# Substitutions in a minibinder against a Chryseobacterium response regulator

The target was a response regulator from Chryseobacterium: MSISIAIVEDEKNYNNALKKVIDYQTDMKVIAQFFDGNTALKNLYDLSPDVVMMDIQLQDMLGIDIIEKLRKGLPQTQFIMCTSFENDEMIFNSLKAGAMGYLIKGESMDKILSSIRDVYNGGAPMSFSIARRVLSHFERNTIEIKEFEELTKRETEIVEL

The starting design was an 88-residue minibinder: GEEERLRRLYLERIARFLSRLASAVFDAIVDYVDDPEKKEELKREAREAAEIERRELEEAADKDPEALVEVGEKYFRRMMELARKALQ

Modelled complex:
């Protein structure tokens, strides 16, 4: 059985390198490559990949916006965020949006491949540097339910129902 | 009613997210522990915390949905404590 993967990454060389490494594996296959957010947003719903490799910052939009729009319609799709690690707010907003795989763009290809397998199996792989930022954030702040009320659009759905 | 059912699903999703986030942070940090005895001790404590959470979530599932989130928050705090120990 082959894990189906879509890649959303605007840097062409990195996008193609990911495809080459993933397609070499016998247990996974890239079924689509997107080089901007708009085309990913239009096409991911119908493709229903098992895993999406998602850049946080695309030239035309944030990867968070894609996840928020598509998550309700793609309940089986898992998102792995890849980031240049530019600010904590982007990281936390991606986590709140439901991305559970979270890597920096410096990770080895072996780590990327293991993370795809992990998230497909219900895991939540995370780069060390990102995990330290999450830990430091909650050292300074108390966890409150309000911080996580934006994980879903359910308040909006309850009102609209 | 319908509002109570949707609120329960929402709170269950929050609790699951907290559990997954807590485990992900701990797992990412504990891999950097050099001392194999310290690493295994922390992993044992993390497995115990996860078992407690699993049992408490099962007990809370038939009760008040806010209890689910409280269980998830308790687990999150414990796992962050273990992650901090891993860094010391």

All structures and binding effects here were computed, and would need experiments to confirm them.

## R13K/L21Y/A83T/R84K

The first variant changed four binder residues. On helix 1, Arg13 lay against target Thr152 and Leu21 against target Leu95. On helix 3, Ala83 and Arg84 met target Leu135, and Arg84 formed a salt bridge with target Glu139.

The combination was predicted to destabilize the complex severely. No reliable binding arrangement emerged, so contacts could not identify the cause.

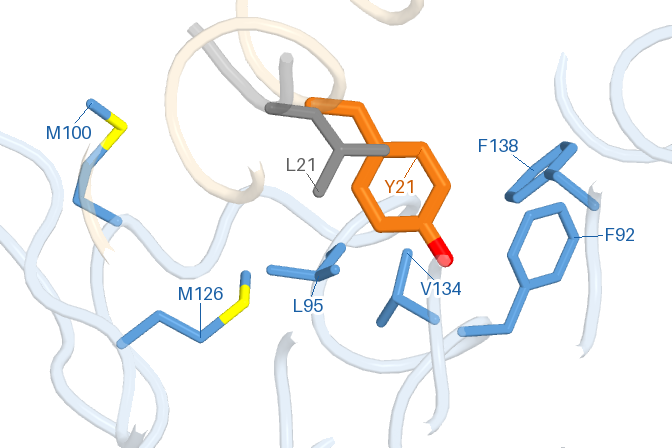
L21Y, with the old side chain gray, the new one orange, and target residues including Leu95, Met100 and Met126 blue. In every panel, a dashed line is a polar contact in that particular model; some don't hold up in repeat predictions, and the text doesn't count them.

## K63G

Binder Lys63 sat in a loop, with no steady contact with the target. Replacing it with glycine was computed to be about neutral. Glycine made no steady contact either, and the starting design remained the current lead.

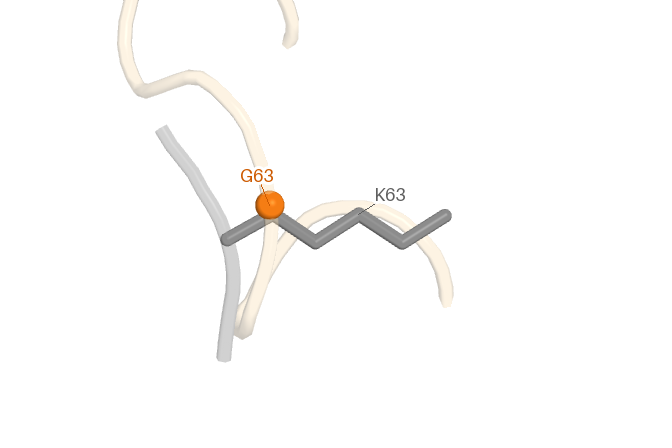
K63G, with no target residue near enough to be drawn.

## E73K

On binder helix 3, Glu73 only grazed target Ile143 and Ile145. Reversing its charge with E73K was predicted to stabilize the complex, and this variant became the current lead. The lysine rested against Ile145, probably because its longer hydrocarbon stem suited that nonpolar surface.

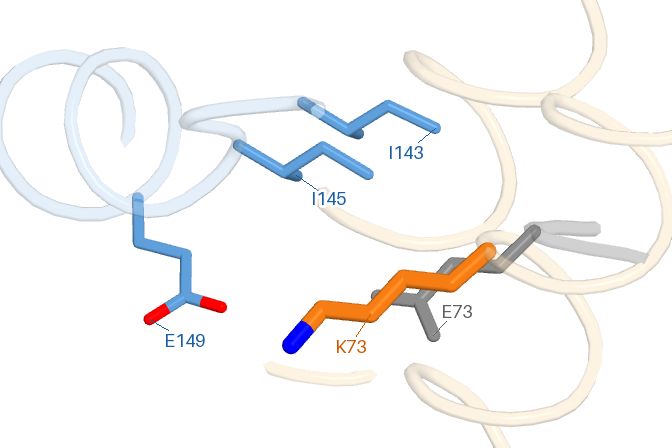
E73K beside target Ile143, Ile145 and Glu149.

## A24Q/E81A

Binder Ala24 lay against target Ala124 and Met126, while binder Glu81 had no steady partner. Substituting both was computed to be favorable, and the pair was carried forward.

Gln24 kept alanine's contacts and added hydrogen bonds to the target backbone at Met100 and Ala124. Those bonds may have helped, but their effect was not separated from that of Ala81, which stayed off the interface.

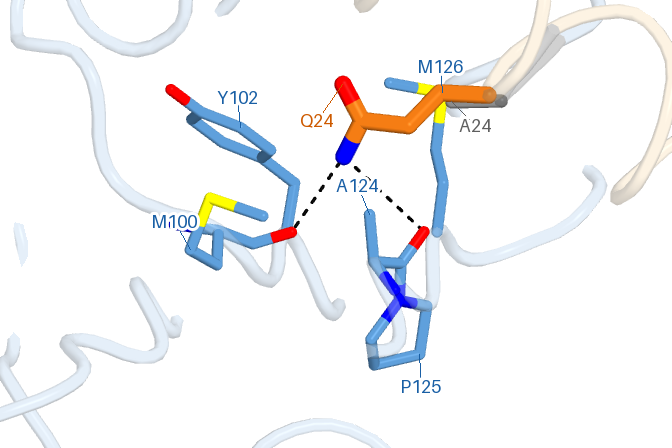
A24Q near target Met100, Ala124 and Met126.

## E2Q/L21R/A83E

Next came substitutions at binder Glu2, outside the interface, and at Leu21 and Ala83, which touched target Leu95 and Leu135, respectively. The variant was expected to be a far weaker binder than the current lead.

It could not be placed on the target with confidence. Putting charges against two leucines was a plausible cause, since burying a charge means stripping away its water.

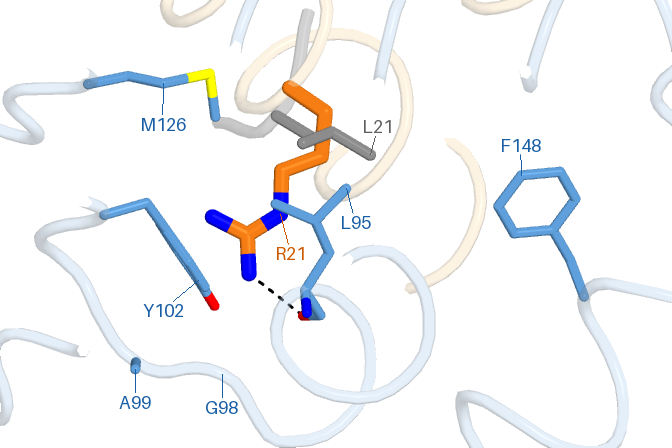
L21R among target Leu95, Tyr102, Met126 and Phe148.

## Q24K/V25I/F76H

Binder Gln24 bonded to the target backbone, Val25 nestled among target Met126, Ala131 and Val134, and binder Phe76 leaned on target Phe138. Changing all three was computed to be highly unfavorable.

No dependable structure resulted. Crowding on helix 1 or a poorer hydrophobic contact on helix 3 might have contributed.

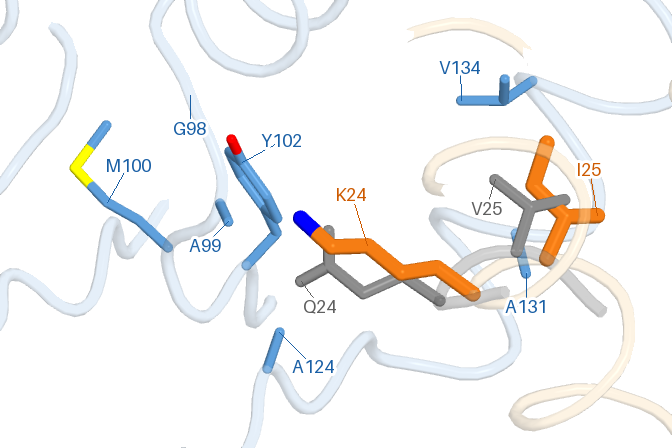
Q24K/V25I with target Met100, Ala124, Ala131 and Val134.

## E12L/Q24G/Y32E

This variant removed the binder's Gln24 side chain, along with its hydrogen bonds. It also replaced binder Tyr32, which touched target Phe128, and binder Glu12, which had no steady partner. Together, the substitutions were predicted to stabilize the complex, and all entered the current lead.

Gly24 only brushed the target, Glu32 still met Phe128, and Leu12 stayed clear. Nearby, however, binder Phe17 reached target Met100, and binder Arg20 gained hydrogen bonds to target Gln78 and the backbone of target Gly122. Glycine may have let its neighbors settle closer, although it was not tested alone.

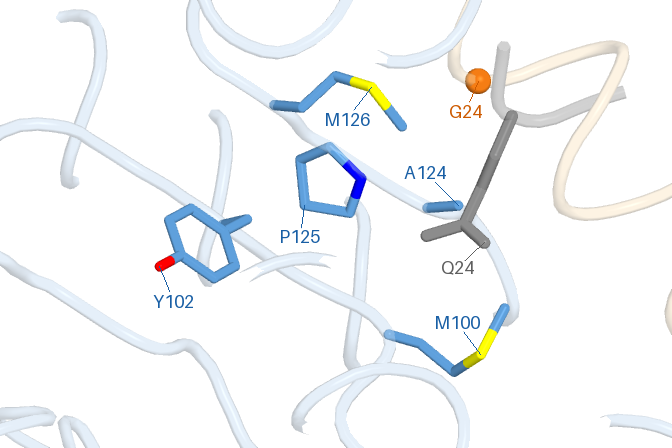
Q24G facing target Met100, Ala124 and Met126.

## L6F/R20M

Binder Arg20 now lay along target Met100, bonding to target Gln78 and the backbone of Gly122 and Gly123. Binder Leu6 had no lasting contact. With L6F/R20M, the design was expected to be a weaker binder.

Phe6 found target Thr156, and Met20 touched target Met100 and Ala124. The likely cost was the hydrogen bonding, which methionine's side chain could not supply.

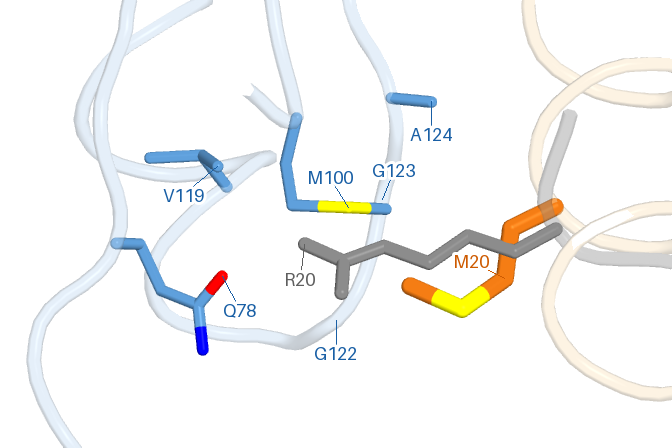
R20M near target Gln78, Met100, Gly122 and Ala124.

## R20I

R20I alone exchanged that same hydrogen-bonding arginine for a branched, nonpolar residue. The substitution was computed to be unfavorable. Ile20 contacted target Met100, Gly123 and Ala124, and binder Arg84 gained packing elsewhere, but this apparently did not repay the lost bonds.

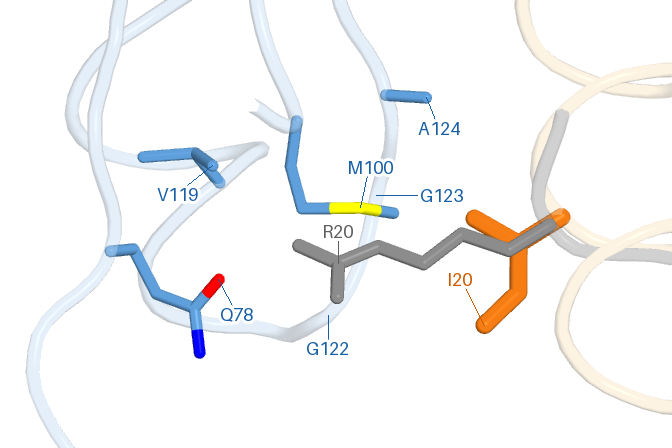
R20I beside target Gln78, Met100, Gly123 and Ala124.

## R20Q

R20Q put a shorter, neutral polar group where binder Arg20 met target Gln78 and the glycine loop. It was predicted to destabilize the complex.

Gln20 kept the contact with target Met100 and the bond to Gly122, but lost the bonds to Gln78 and Gly123. These replacements suggested that the site favored arginine's reach and multiple donors, and Arg20 stayed.

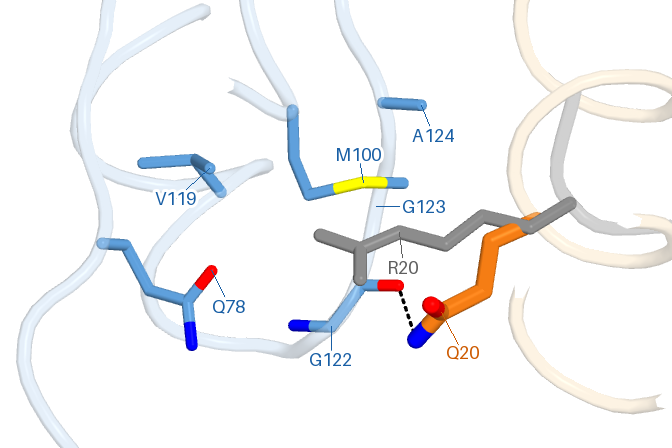
R20Q with target Gln78, Met100, Gly122 and Gly123.

## L21A/E32I

Binder Leu21 rested on target Leu95, and binder Glu32 on target Phe128. Substituting both gave what was expected to be a much weaker binder.

Ile32 still met Phe128, but Ala21 only skimmed its surroundings, and binder Leu87 lost contact with target Arg132. An underfilled hydrophobic site at position 21 seemed the likeliest explanation.

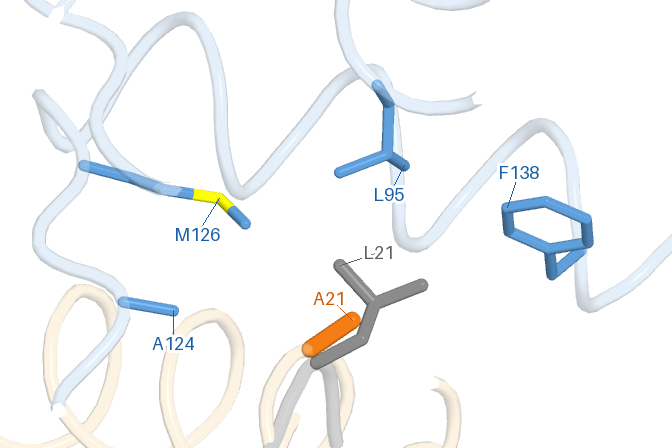
L21A among target Leu95, Ala124, Met126 and Phe138.

## L6W/F17W/R20F/L21Y

Four aromatic substitutions went into binder helix 1. They replaced the unengaged Leu6, the hydrogen-bonding Arg20, Leu21 on target Leu95, and Phe17, which spanned target Met100, Phe148 and Leu151. The set was computed to be strongly unfavorable.

Trp6 grazed target Thr156, Trp17 retained only Phe148, and Phe20 packed without hydrogen bonds. Tyr21 kept Leu95 and bonded to the backbone of target Ala99, which apparently could not offset the losses beside it.

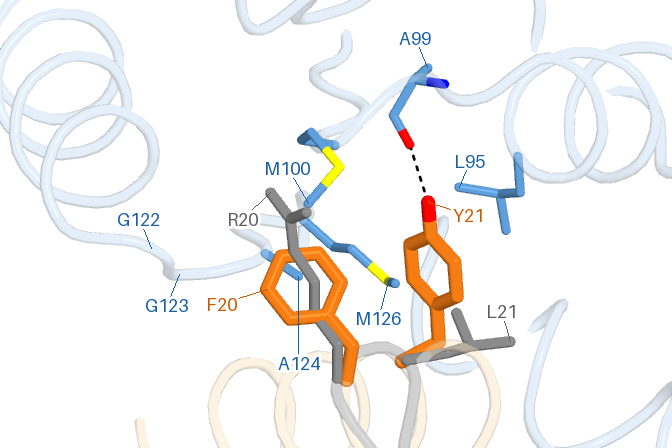
R20F/L21Y near target Leu95, Ala99, Met100 and Gly122.

## E2L/Y10R/E32R/K63G

Binder Tyr10 touched target Thr152 and Lys153, and binder Glu32 touched target Phe128. The binder's Glu2 and Lys63 had no steady partners. Changing all four was predicted to stabilize the complex, and this variant became the current lead.

Leu2 reached target Val159, Arg10 kept Thr152, and Arg32 kept Phe128. Binder Leu6 now met target Glu157 and Val159, while binder Arg13 traded a salt bridge with target Glu155 for a hydrogen bond to the Thr152 backbone. Fuller engagement of the start of helix 1 may explain the gain. Gly63, about neutral earlier, remained off the interface.

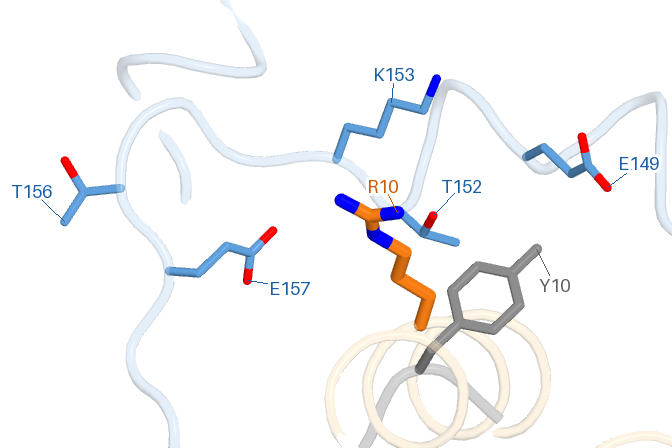
Y10R beside target Thr152, Lys153 and Glu157.

## I14E

Binder Ile14 lay against target Thr152. Glutamate in its place was computed to be unfavorable.

Glu14 kept that contact but sat close to target Glu149, pairing two negative charges. Repulsion may have shifted the helix: binder Arg13 regained its bridge to target Glu155, while binder Leu2 and Leu6 both left target Val159.

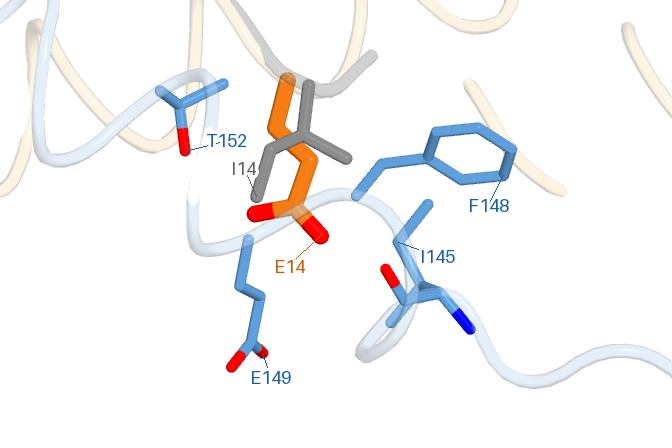
I14E with target Phe148, Glu149 and Thr152.

## L6Y/L9T/R84A

Binder Leu6 covered target Glu157 and Val159, binder Leu9 brushed Glu157, and binder Arg84 paired with target Glu139. The triple substitution was predicted to destabilize the complex.

Tyr6 met target Thr156, Val159 and Glu160, Thr9 had no steady partner, and Ala84 could not form the salt bridge. Binder Leu2 also lost Val159, and Arg13 its backbone bond, so either end of the interface could have been responsible.

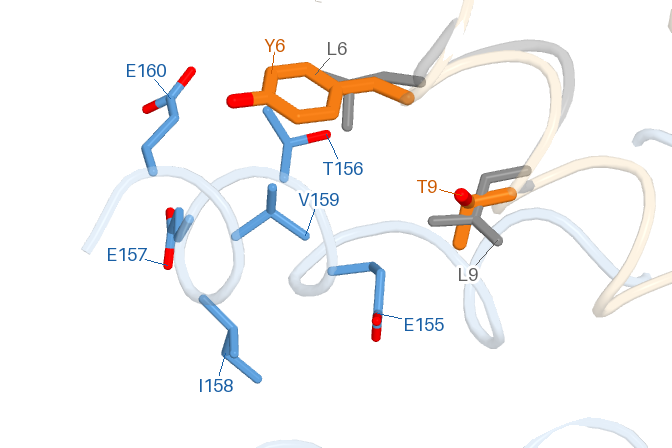
L6Y/L9T near target Thr156, Glu157, Val159 and Glu160.

## R5Q/L18W/A28V/R32K

Binder Arg5 skimmed target Val159 and Leu161, while binder Leu18, Ala28 and Arg32 touched target Ile143, Met126 and Phe128, respectively. With all four replaced, a weaker binder was expected.

Trp18 reached target Phe138, Phe148, Leu151 and Thr152, and Val28 added target Phe128 and Ala131. Lys32 kept its partner, and Gln5 had none. Yet binder Leu2, Leu6 and Arg10 each lost a contact, suggesting that the extra bulk displaced the start of helix 1.

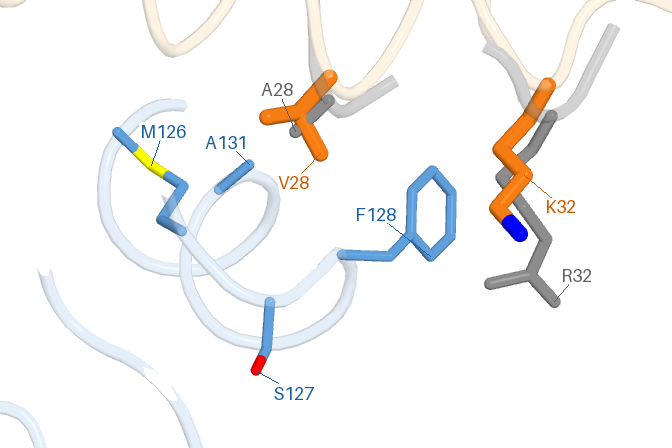
A28V/R32K facing target Met126, Phe128 and Ala131.

## L9M/F76D

Binder Leu9 lightly touched target Glu157, and binder Phe76 sat against target Phe138 and Ile143. L9M/F76D was computed to be unfavorable.

Met9 made no steady contact, and Asp76 kept only Phe138. Helix 1 gained contacts in its middle but lost them near its start. A short, charged side chain was probably a poor match for the nonpolar patch that phenylalanine had covered.

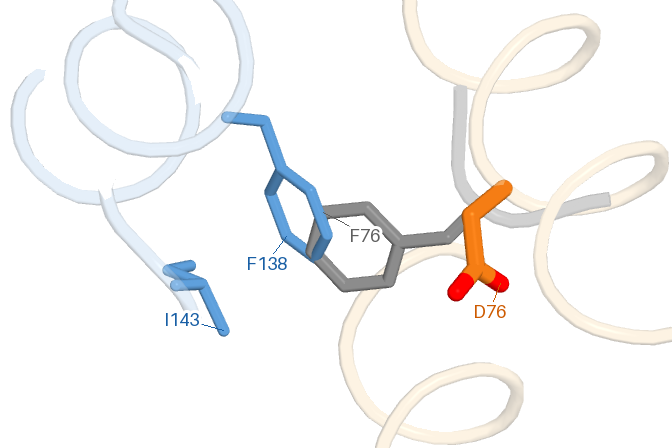
F76D beside target Phe138 and Ile143.

## What the predictions favored

The best design came from the E2L/Y10R/E32R/K63G variant: GLEERLRRLRLLRIARFLSRLASGVFDAIVDRVDDPEKKEELKREAREAAEIERRELEEAADGDPEALVEVGKKYFRRMMALARKALQ

It carried E2L/Y10R/E12L/A24G/Y32R/K63G/E73K/E81A and was expected to be a far stronger binder than the starting design.

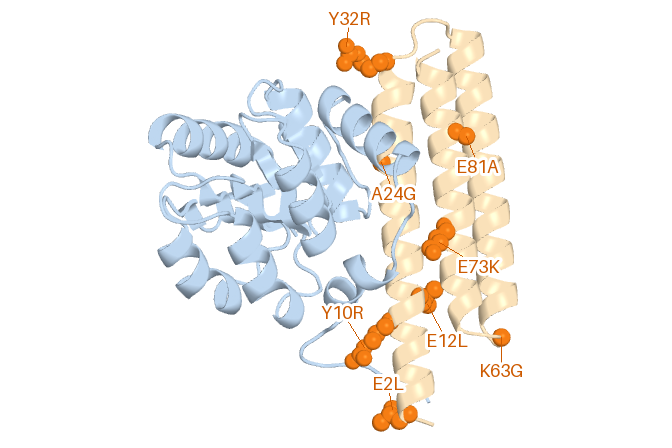
The final complex, with the target pale blue, the binder pale orange, and side chains that differ from the start as orange spheres.

The predictions favored a hydrophobic center on binder helix 1: Phe17 and Leu21 against target Leu95, with binder Val25, Ala28 and Ile29 along the target surface from Met126 to Leu135. Helix 3 added Phe76 on target Phe138 and Ile143, the long stem of Lys73 on target Ile145, and Met80 and Ala83 on target Leu135. At the edge, binder Leu2 and Leu6 covered target Val159.

The clearest polar preference was for binder Arg20, bonding to target Gln78 and the loop backbone. The best design also kept salt bridges from binder Arg13 and Arg84 to target Glu157 and Glu139, respectively. Binder position 24 accommodated glutamine or glycine, and position 32 accepted either charge.

The predictions argued against replacing Arg20 or placing an acid at binder position 14. Less directly, since these substitutions came in combinations, they disfavored shrinking, enlarging or charging Leu21, making Phe76 polar, and crowding helix 1 with large aromatic residues.